Walking a Nanobody Across the Surface of ThiS

The target is ThiS, a small sulfur carrier protein from Alphaproteobacteria that takes part in making thiamin. The binder is a nanobody, a single antibody domain that reaches its target mainly through three loops, CDR1, CDR2 and CDR3. Everything said here about structure and binding is a reasonable guess from a computed model, not a laboratory measurement.

Target sequence: MTQNKIQVFINGKKKTFDKQNNLQTLLKDLKISNNGIAIEINCSVIPKSQYKNTFLQNNDKIEIVQFIGGG

Starting binder sequence: QVQLQESGGGLVQAGGSLRLSCAASGRTDRIHAMGWYRQAPGKERELVATILRLGGTIYADSVRGRFTIARDNAKNTVYLQMNSLNPEDTAVYYCNADTFESARSTFDKYWGQGTQVTVSS

Predicted complex (target, then binder):
Amino acid sequence: MTQNKIQVFINGKKKTFDKQNNLQTLLKDLKISNNGIAIEINCSVIPKSQYKNTFLQNNDKIEIVQFIGGG
Amino acid sequence: QVQLQESGGGLVQAGGSLRLSCAASGRTDRIHAMGWYRQAPGKERELVATILRLGGTIYADSVRGRFTIARDNAKNTVYLQMNSLNPEDTAVYYCNADTFESARSTFDKYWGQGTQVTVSS
């Protein structure tokens, strides 16, 4: 693996990701809208205002859920 | 694929407490969040609280500090402890589970049948 490539777990599924990209880029790659979602990284819920300022590390566990009325 | 059974609703005086339970069965290995929504007459169903797979919690502003969600993973059960209840908390409370189907990359929502909570003044 290159130094920038990391492995993360998204809803239990392994994904290779470039660690220089932020959480907003991850959502774009997954084709998931920001509307009506919540994201947990390693037991911490990430506020939507922080998606562009949040970066991932190797072996991060990410859980993405959608809520009623936001989706 | 997922069945949800709520219990613990009822009638309570303002200022009182209730504890709701929701047991999940079926394909519980795919549940990524469990929680509670509520619906009062004439209003839309709204999120109350949810707990995500890794333990993160989310609360509606109207219940923050009064309600606590917790999960017993061994029993596939979530609990909603409701303290300092007021009449505006009166609603049907629905347990919800969110699953992720990896084969299609889709989110699915499952609902219980609801339990009535009535808070009298």

Residues are numbered straight along each chain, not by an antibody scheme. In the starting model, CDR2 lies along the target's E40: the backbones of binder residues L54, G55 and G56 all hydrogen-bond to it, while L52 packs against E40 and V65. Nearby, binder I58 and T50 rest on target F67. In CDR1, H32 touches N11 and hydrogen-bonds to E63. In CDR3, F107 sits against target I32, I64 and Q66, and K109 reaches the target's tail at F67 and I68, where framework residues Y37 and W111 also pack. The surface is therefore mixed: greasy patches beside two acidic residues, E40 and E63. Each variant below is compared with the template, meaning the best design so far.

The first variant carries two edits, G to Y at position 56 and F to K at position 100. G56 gives a backbone hydrogen bond to target E40, and F100 packs on target N11. When both edits are applied, binding to the target should weaken greatly, so the template stays. The model doesn't settle on a reliable placement for either new side chain, which leaves no contacts to interpret. A bulky ring where there was no side chain may crowd CDR2, but the pair can't be separated.

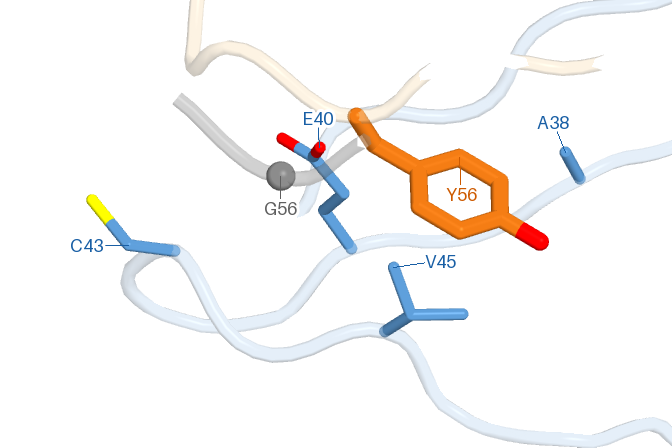
The edit G to Y at position 56 near target residues A38, E40, C43 and V45, with the old side chain in gray, the new one in orange and the target's residues in blue. Each close-up shows one of several predicted models, with close polar atoms joined by dashes; only those that persist from model to model count as bonds in the text.

Next come H to Q at position 32 and L to N at position 52. H32 packs on target N11 and hydrogen-bonds to E63; L52 packs on E40 and V65. Note: this pair is expected to weaken the complex with the target severely, and neither edit is kept. The new contacts can't be read with confidence. One plausible factor is that polar N52 suits V65 less well than greasy leucine does.

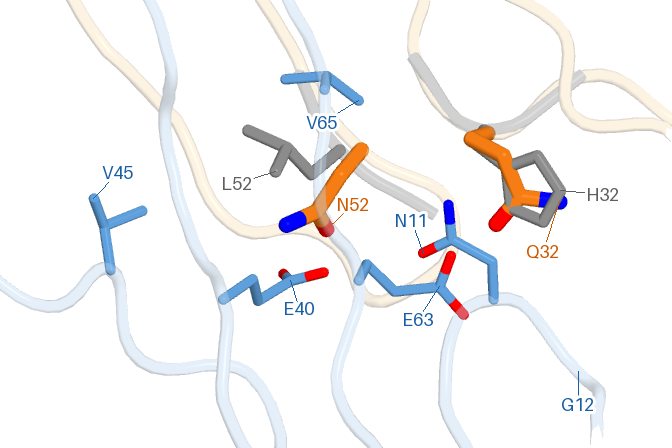
The edits H to Q at position 32 and L to N at position 52, laid onto the earlier design's pose, near target residues N11, G12, E40, V45, E63 and V65.

A single edit follows in CDR3, F to L at position 107, where the phenylalanine packs on target I32, I64 and Q66. The variant looks like a worse binder than the template in the predictions, and F107 remains. The pose of L107 is uncertain, but leucine is smaller and lacks the flat ring, so it probably covers this patch less fully.

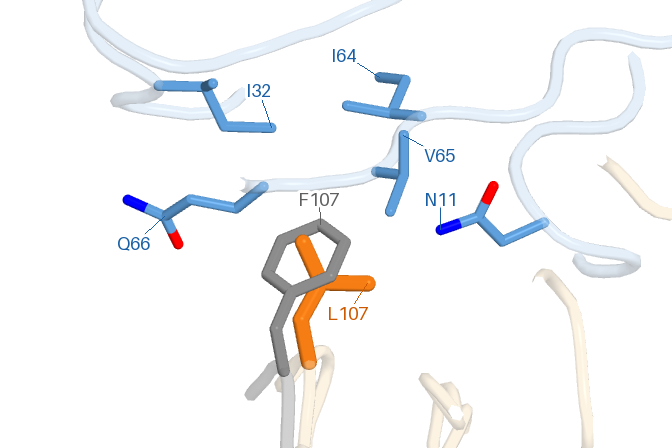
The edit F to L at position 107 near target residues N11, I32, I64, V65 and Q66.

The next variant returns to CDR2 with G to L at position 56 and I to A at position 58. G56 offers its backbone to target E40, and I58 packs on V45 and F67. Bottom line on the pair: much poorer predicted binding, and the template is unchanged. With no dependable pose, the cause stays open, though alanine has much less greasy surface to offer V45 and F67.

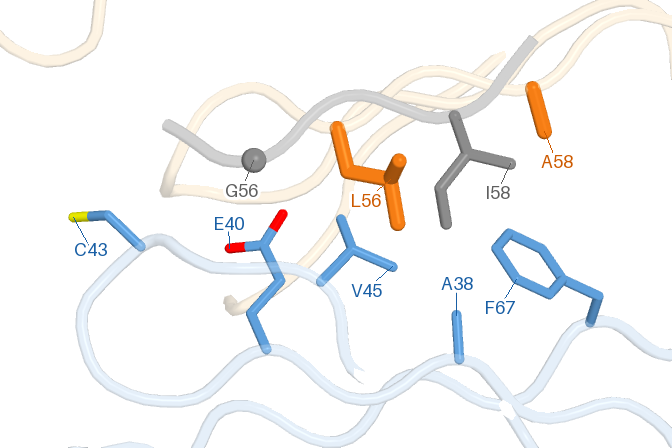
The edits G to L at position 56 and I to A at position 58 near target residues A38, E40, C43, V45 and F67.

Still in CDR2, another variant combines L to F at position 52 with L to G at position 54. L52 packs on target E40 and V65. L54 gives a backbone hydrogen bond to E40, and its side chain touches E40, N42, C43, K61 and E63. Swap in both edits and the binder ends up, by prediction, a stronger one; it becomes the new template. F52 now spreads over A38, I39, E40, V45, E63 and V65, while G54 keeps the backbone bond and gives up the side-chain contacts. Around them, H32 trades its bond to E63 for one to the backbone of I64 and packs on V65, which D98 now touches too. The larger aromatic ring likely accounts for the wider coverage at 52, but the gain belongs to the pair.

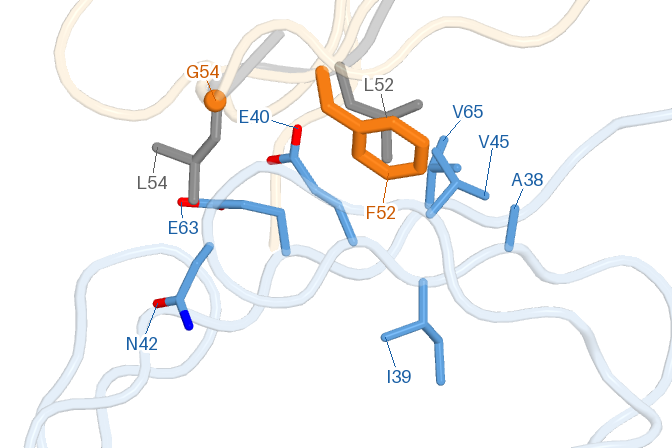
The edits L to F at position 52 and L to G at position 54 near target residues A38, I39, E40, N42, V45, E63 and V65.

In this template, H32 packs on target N11 and V65 and hydrogen-bonds to the backbone of I64. The edit is H to V at position 32. When it is applied, predicted binding should hold about level, and the template is kept. V32 touches only N11. The contacts lost would suggest a penalty, so they don't explain the flat result.

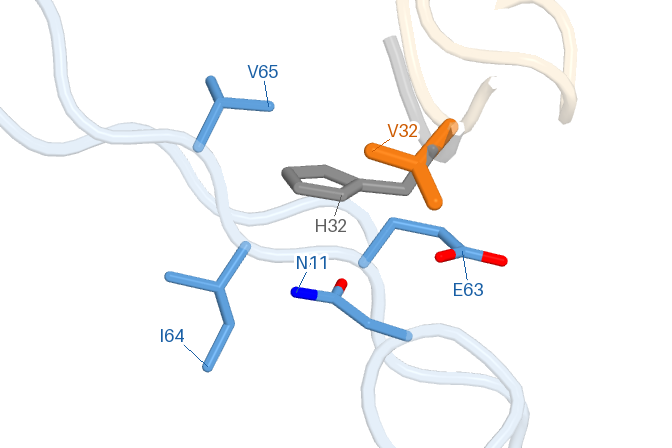
The edit H to V at position 32 near target residues N11, E63, I64 and V65.

Two greasy positions change together next: I to L at position 58, which packs on target V45 and F67, and F to L at position 107, which now packs on I32, I64, V65 and Q66. Note: the pair is expected to weaken the complex with the target by a wide margin, and it is dropped. L58 keeps F67 but loses V45, L107 keeps only Q66, and T50 loses F67. The thinner greasy contact probably matters, although the two shares can't be divided.

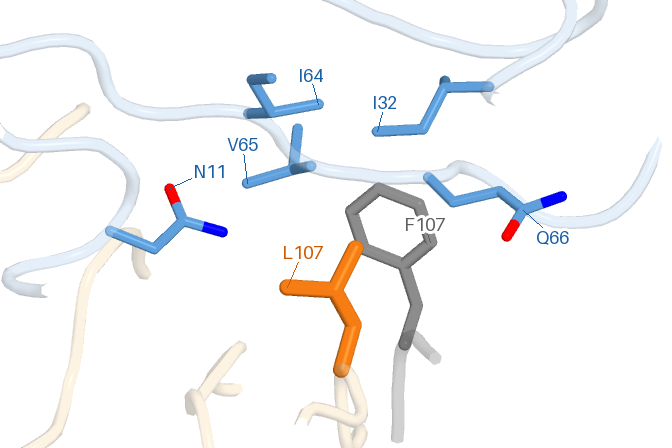
The edit F to L at position 107 near target residues I32, I64, V65, Q66 and N11.

Position 54 is now glycine, with its backbone hydrogen-bonded to target E40. The edit here is G to N. This variant looks like a worse binder than the template, again by prediction, so G54 stays. N54 bonds to E40 through its side chain instead of its backbone, and packs on E40 and C43. More side-chain contact doesn't pay here, perhaps because the backbone bond is lost.

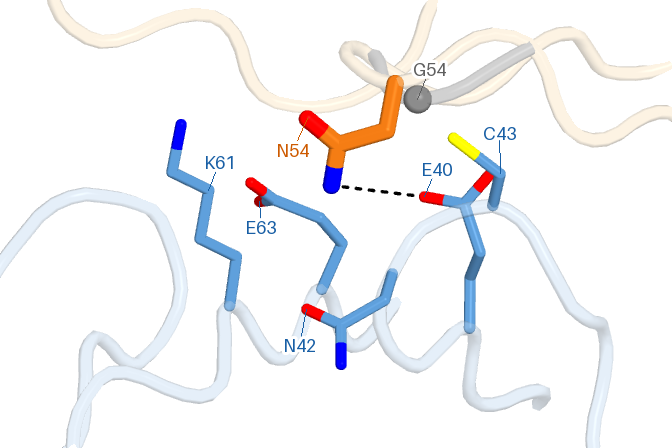
The edit G to N at position 54 near target residues E40, N42, C43, K61 and E63.

Position 32 comes up again, with H to R. H32 still packs on target N11 and V65 and bonds to the backbone of I64. Bottom line on H to R at position 32: improved predicted binding, and R32 enters the template. R32 forms a salt bridge with E63, packs on N11 and hydrogen-bonds to that residue's backbone, while binder R53 gives up its own salt bridge with E63. A positive charge facing an acidic residue is the likely benefit.

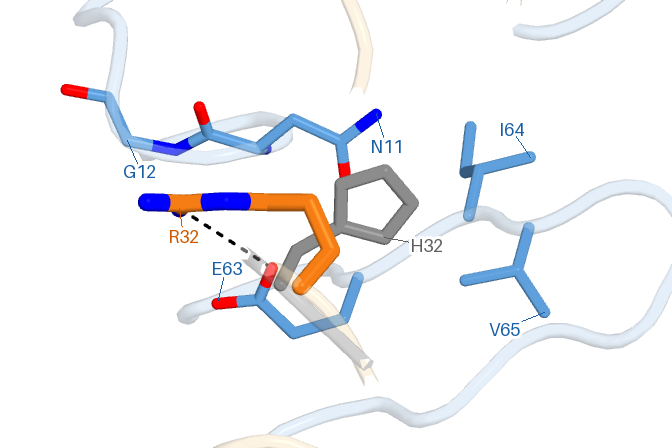
The edit H to R at position 32 near target residues N11, G12, E63, I64 and V65.

The following variant joins G to R at position 55 with D to E at position 98. G55 gives a backbone hydrogen bond to target E40, and D98 packs on V65. Swap in both and the binder ends up far weaker in the predictions, so neither is carried forward. Yet R55 keeps the backbone bond and E98 still packs on V65. The listed contacts don't explain the drop.

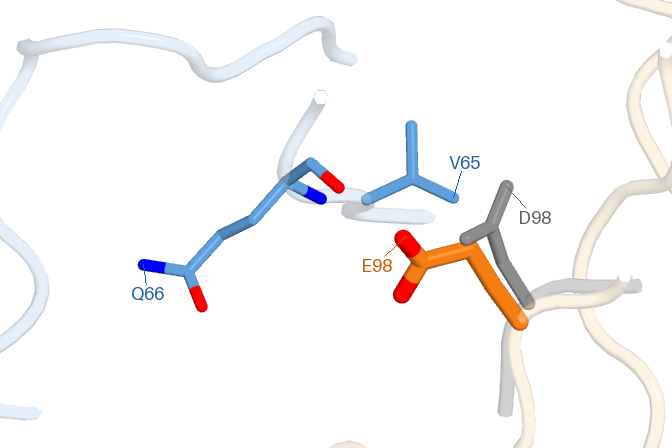
The edit D to E at position 98 near target residues V65 and Q66.

Now F to A at position 52 is paired with E to Y at position 101. F52 packs on target A38, I39, E40, V45, E63 and V65; E101 has no steady contact. When these edits are applied, binding to the target should weaken drastically, and the template stands. The pose is too uncertain to read, but alanine can't supply the ring's broad surface, which may be much of the problem.

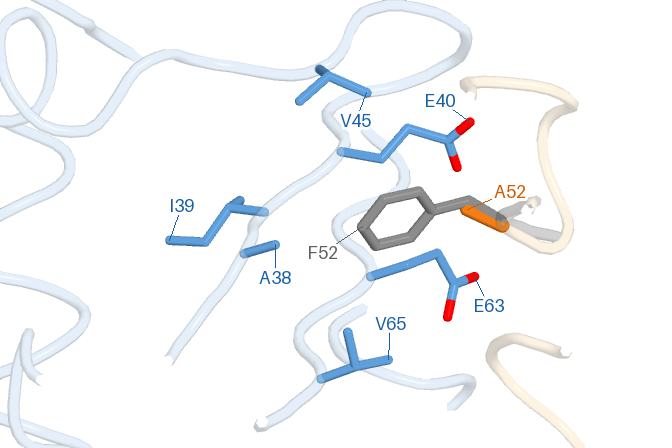
The edit F to A at position 52, laid onto the earlier design's pose, near target residues A38, I39, E40, V45, E63 and V65.

At the target's tail, the edit is K to Y at position 109. K109 hydrogen-bonds to the backbone of Q66 and packs on F67 and I68. Note: this edit alone is expected to weaken the complex with the target, and K109 is retained. Y109 keeps the bond to Q66 and packs on Q66 and I68, but contact with F67 disappears, as does Y37's packing on I68. Those losses may outweigh the aromatic ring.

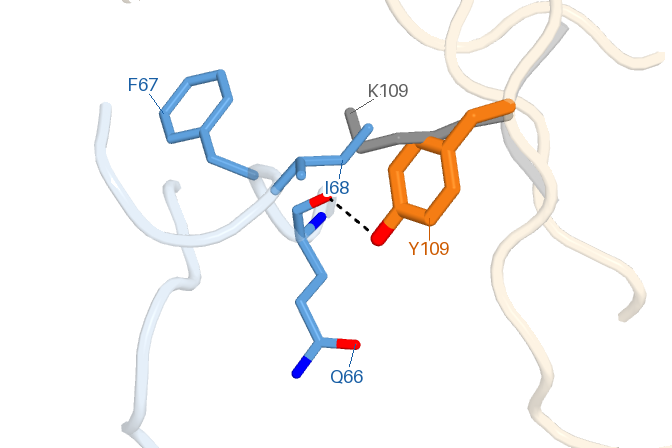
The edit K to Y at position 109 near target residues Q66, F67 and I68.

The same K to Y at position 109 is then combined with D to I at position 98, where the aspartate packs on target V65. This variant looks like a better binder than the template, as modelled, and both edits are carried forward. Y109 makes the same contacts as before, and I98 packs on both V65 and F67, even though Y37 loses its contacts with I68. Since tyrosine alone does worse, isoleucine at 98 is what turns the prediction around in its presence, probably because a greasy side chain suits V65 and F67 better than a charged one.

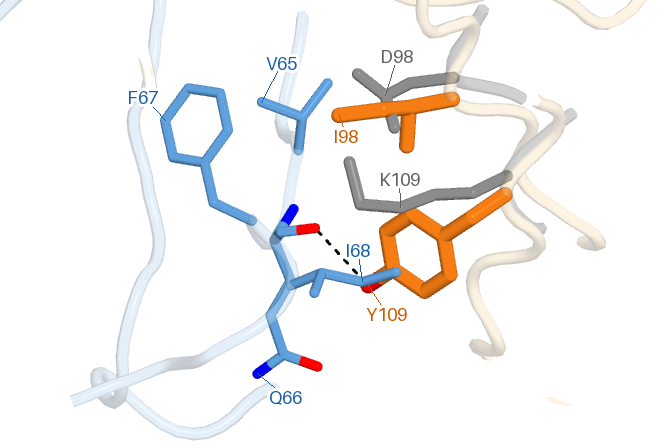
The edits K to Y at position 109 and D to I at position 98 near target residues V65, Q66, F67 and I68.

Another pair is G to A at position 56 and F to W at position 107. G56 gives its backbone bond to target E40, and F107 packs on I64, V65 and Q66. Bottom line on the pair: improved predicted binding, and both join the template. A56 keeps the backbone bond and adds packing on E40, C43 and S44. W107 also reaches I32 and hydrogen-bonds to the backbone of I64. Tryptophan's larger ring, which can also hydrogen-bond, is a likely contributor, but the pair shares the credit.

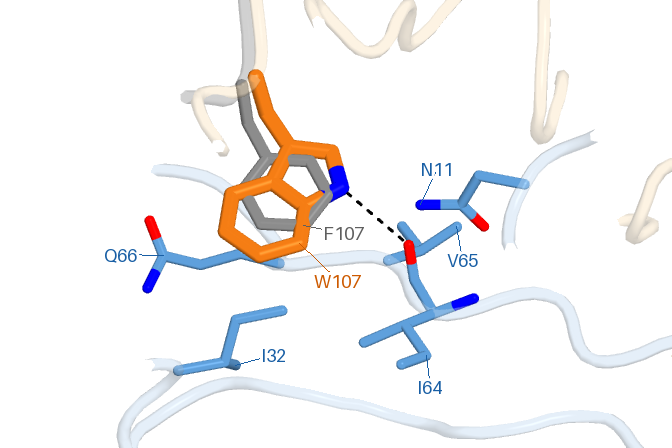
The edit F to W at position 107 near target residues N11, I32, I64, V65 and Q66.

The next variant makes A to Y at position 56 and I to M at position 58. A56 has the contacts just described, and I58 packs on target V45 and F67. Swap in both and the binder ends up much weaker, by prediction; the template holds. Y56 loses the backbone bond to E40 and its packing on E40, C43 and S44, touching V45 instead, while M58 keeps only F67. The large tyrosine probably doesn't fit where small alanine does.

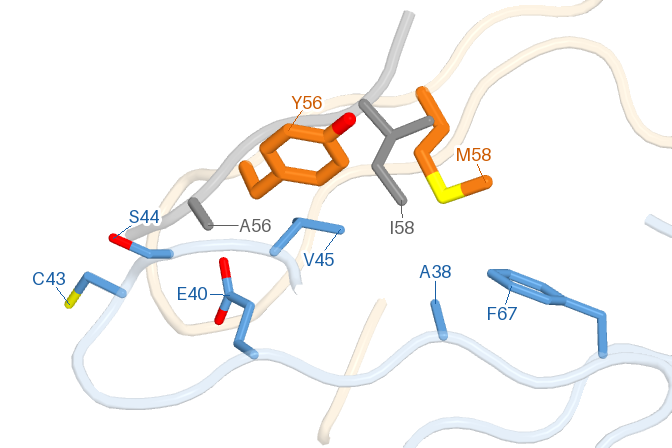
The edits A to Y at position 56 and I to M at position 58 near target residues A38, E40, C43, S44, V45 and F67.

Finally, R to Q at position 32 is joined with G to K at position 54. R32 holds its salt bridge with target E63 and its contacts with N11; G54 gives a backbone bond to E40. When both are applied, binding to the target should weaken markedly, so neither is kept. Q32 hydrogen-bonds to N11, E63 and the backbone of I64, and K54 keeps the backbone bond while packing on E40 and C43. Uncharged glutamine can't replace the salt bridge, a likely part of the loss, even though R53 now forms one with E63.

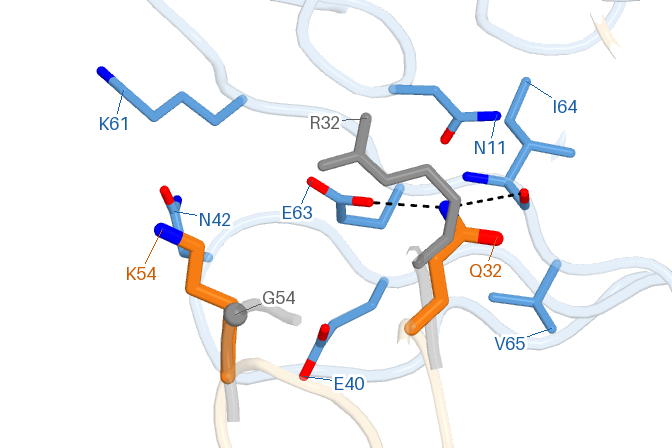
The edits R to Q at position 32 and G to K at position 54 near target residues N11, E40, N42, K61, E63, I64 and V65.

The best design overall is therefore the template that includes A56 and W107. It differs from the start by R32, F52, G54, A56, I98, W107 and Y109, and is predicted to bind far better.

Final binder sequence: QVQLQESGGGLVQAGGSLRLSCAASGRTDRIRAMGWYRQAPGKERELVATIFRGGATIYADSVRGRFTIARDNAKNTVYLQMNSLNPEDTAVYYCNAITFESARSTWDYYWGQGTQVTVSS

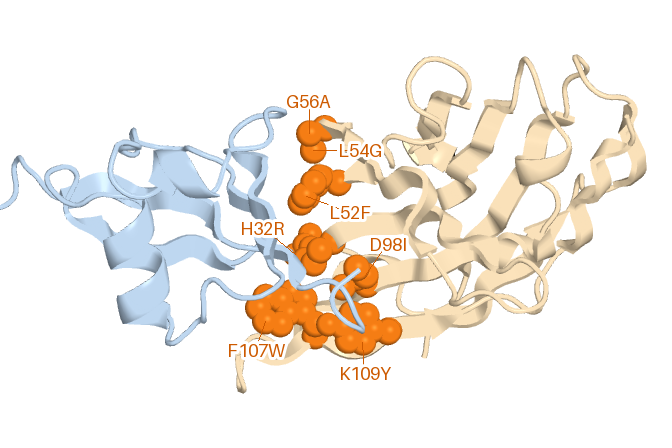
The whole final complex, with the target in pale blue, the binder in pale orange and the side chains that differ from the start as orange spheres.

Taken together, the predictions favor a binder that matches the target's mixed surface. Along E40, they favor a compact CDR2 whose backbone can hydrogen-bond: glycine at 54, where asparagine alone does worse, glycine at 55, and something very small at 56, where tyrosine and leucine appear only in failing pairs. Position 52 seems to want a broad aromatic side chain over A38, V45 and V65; alanine and asparagine there both belong to poor pairs. Isoleucine at 58 looks worth keeping for V45 and F67, since alanine, leucine and methionine all come with large losses, though never tested alone.

Facing E63 and N11, position 32 favors a positive charge: arginine alone improves on histidine, valine merely matches it, and glutamine sits in two failing pairs. In CDR3, position 107 favors a large aromatic side chain against I32, I64, V65 and Q66, and leucine is a poor substitute. Positions 98 and 109 are best considered together, because tyrosine at 109 helps only alongside greasy isoleucine at 98. What to avoid, then, is bulk at the tight CDR2 positions, shrunken side chains over the greasy patches, and the loss of the positive charge opposite E63.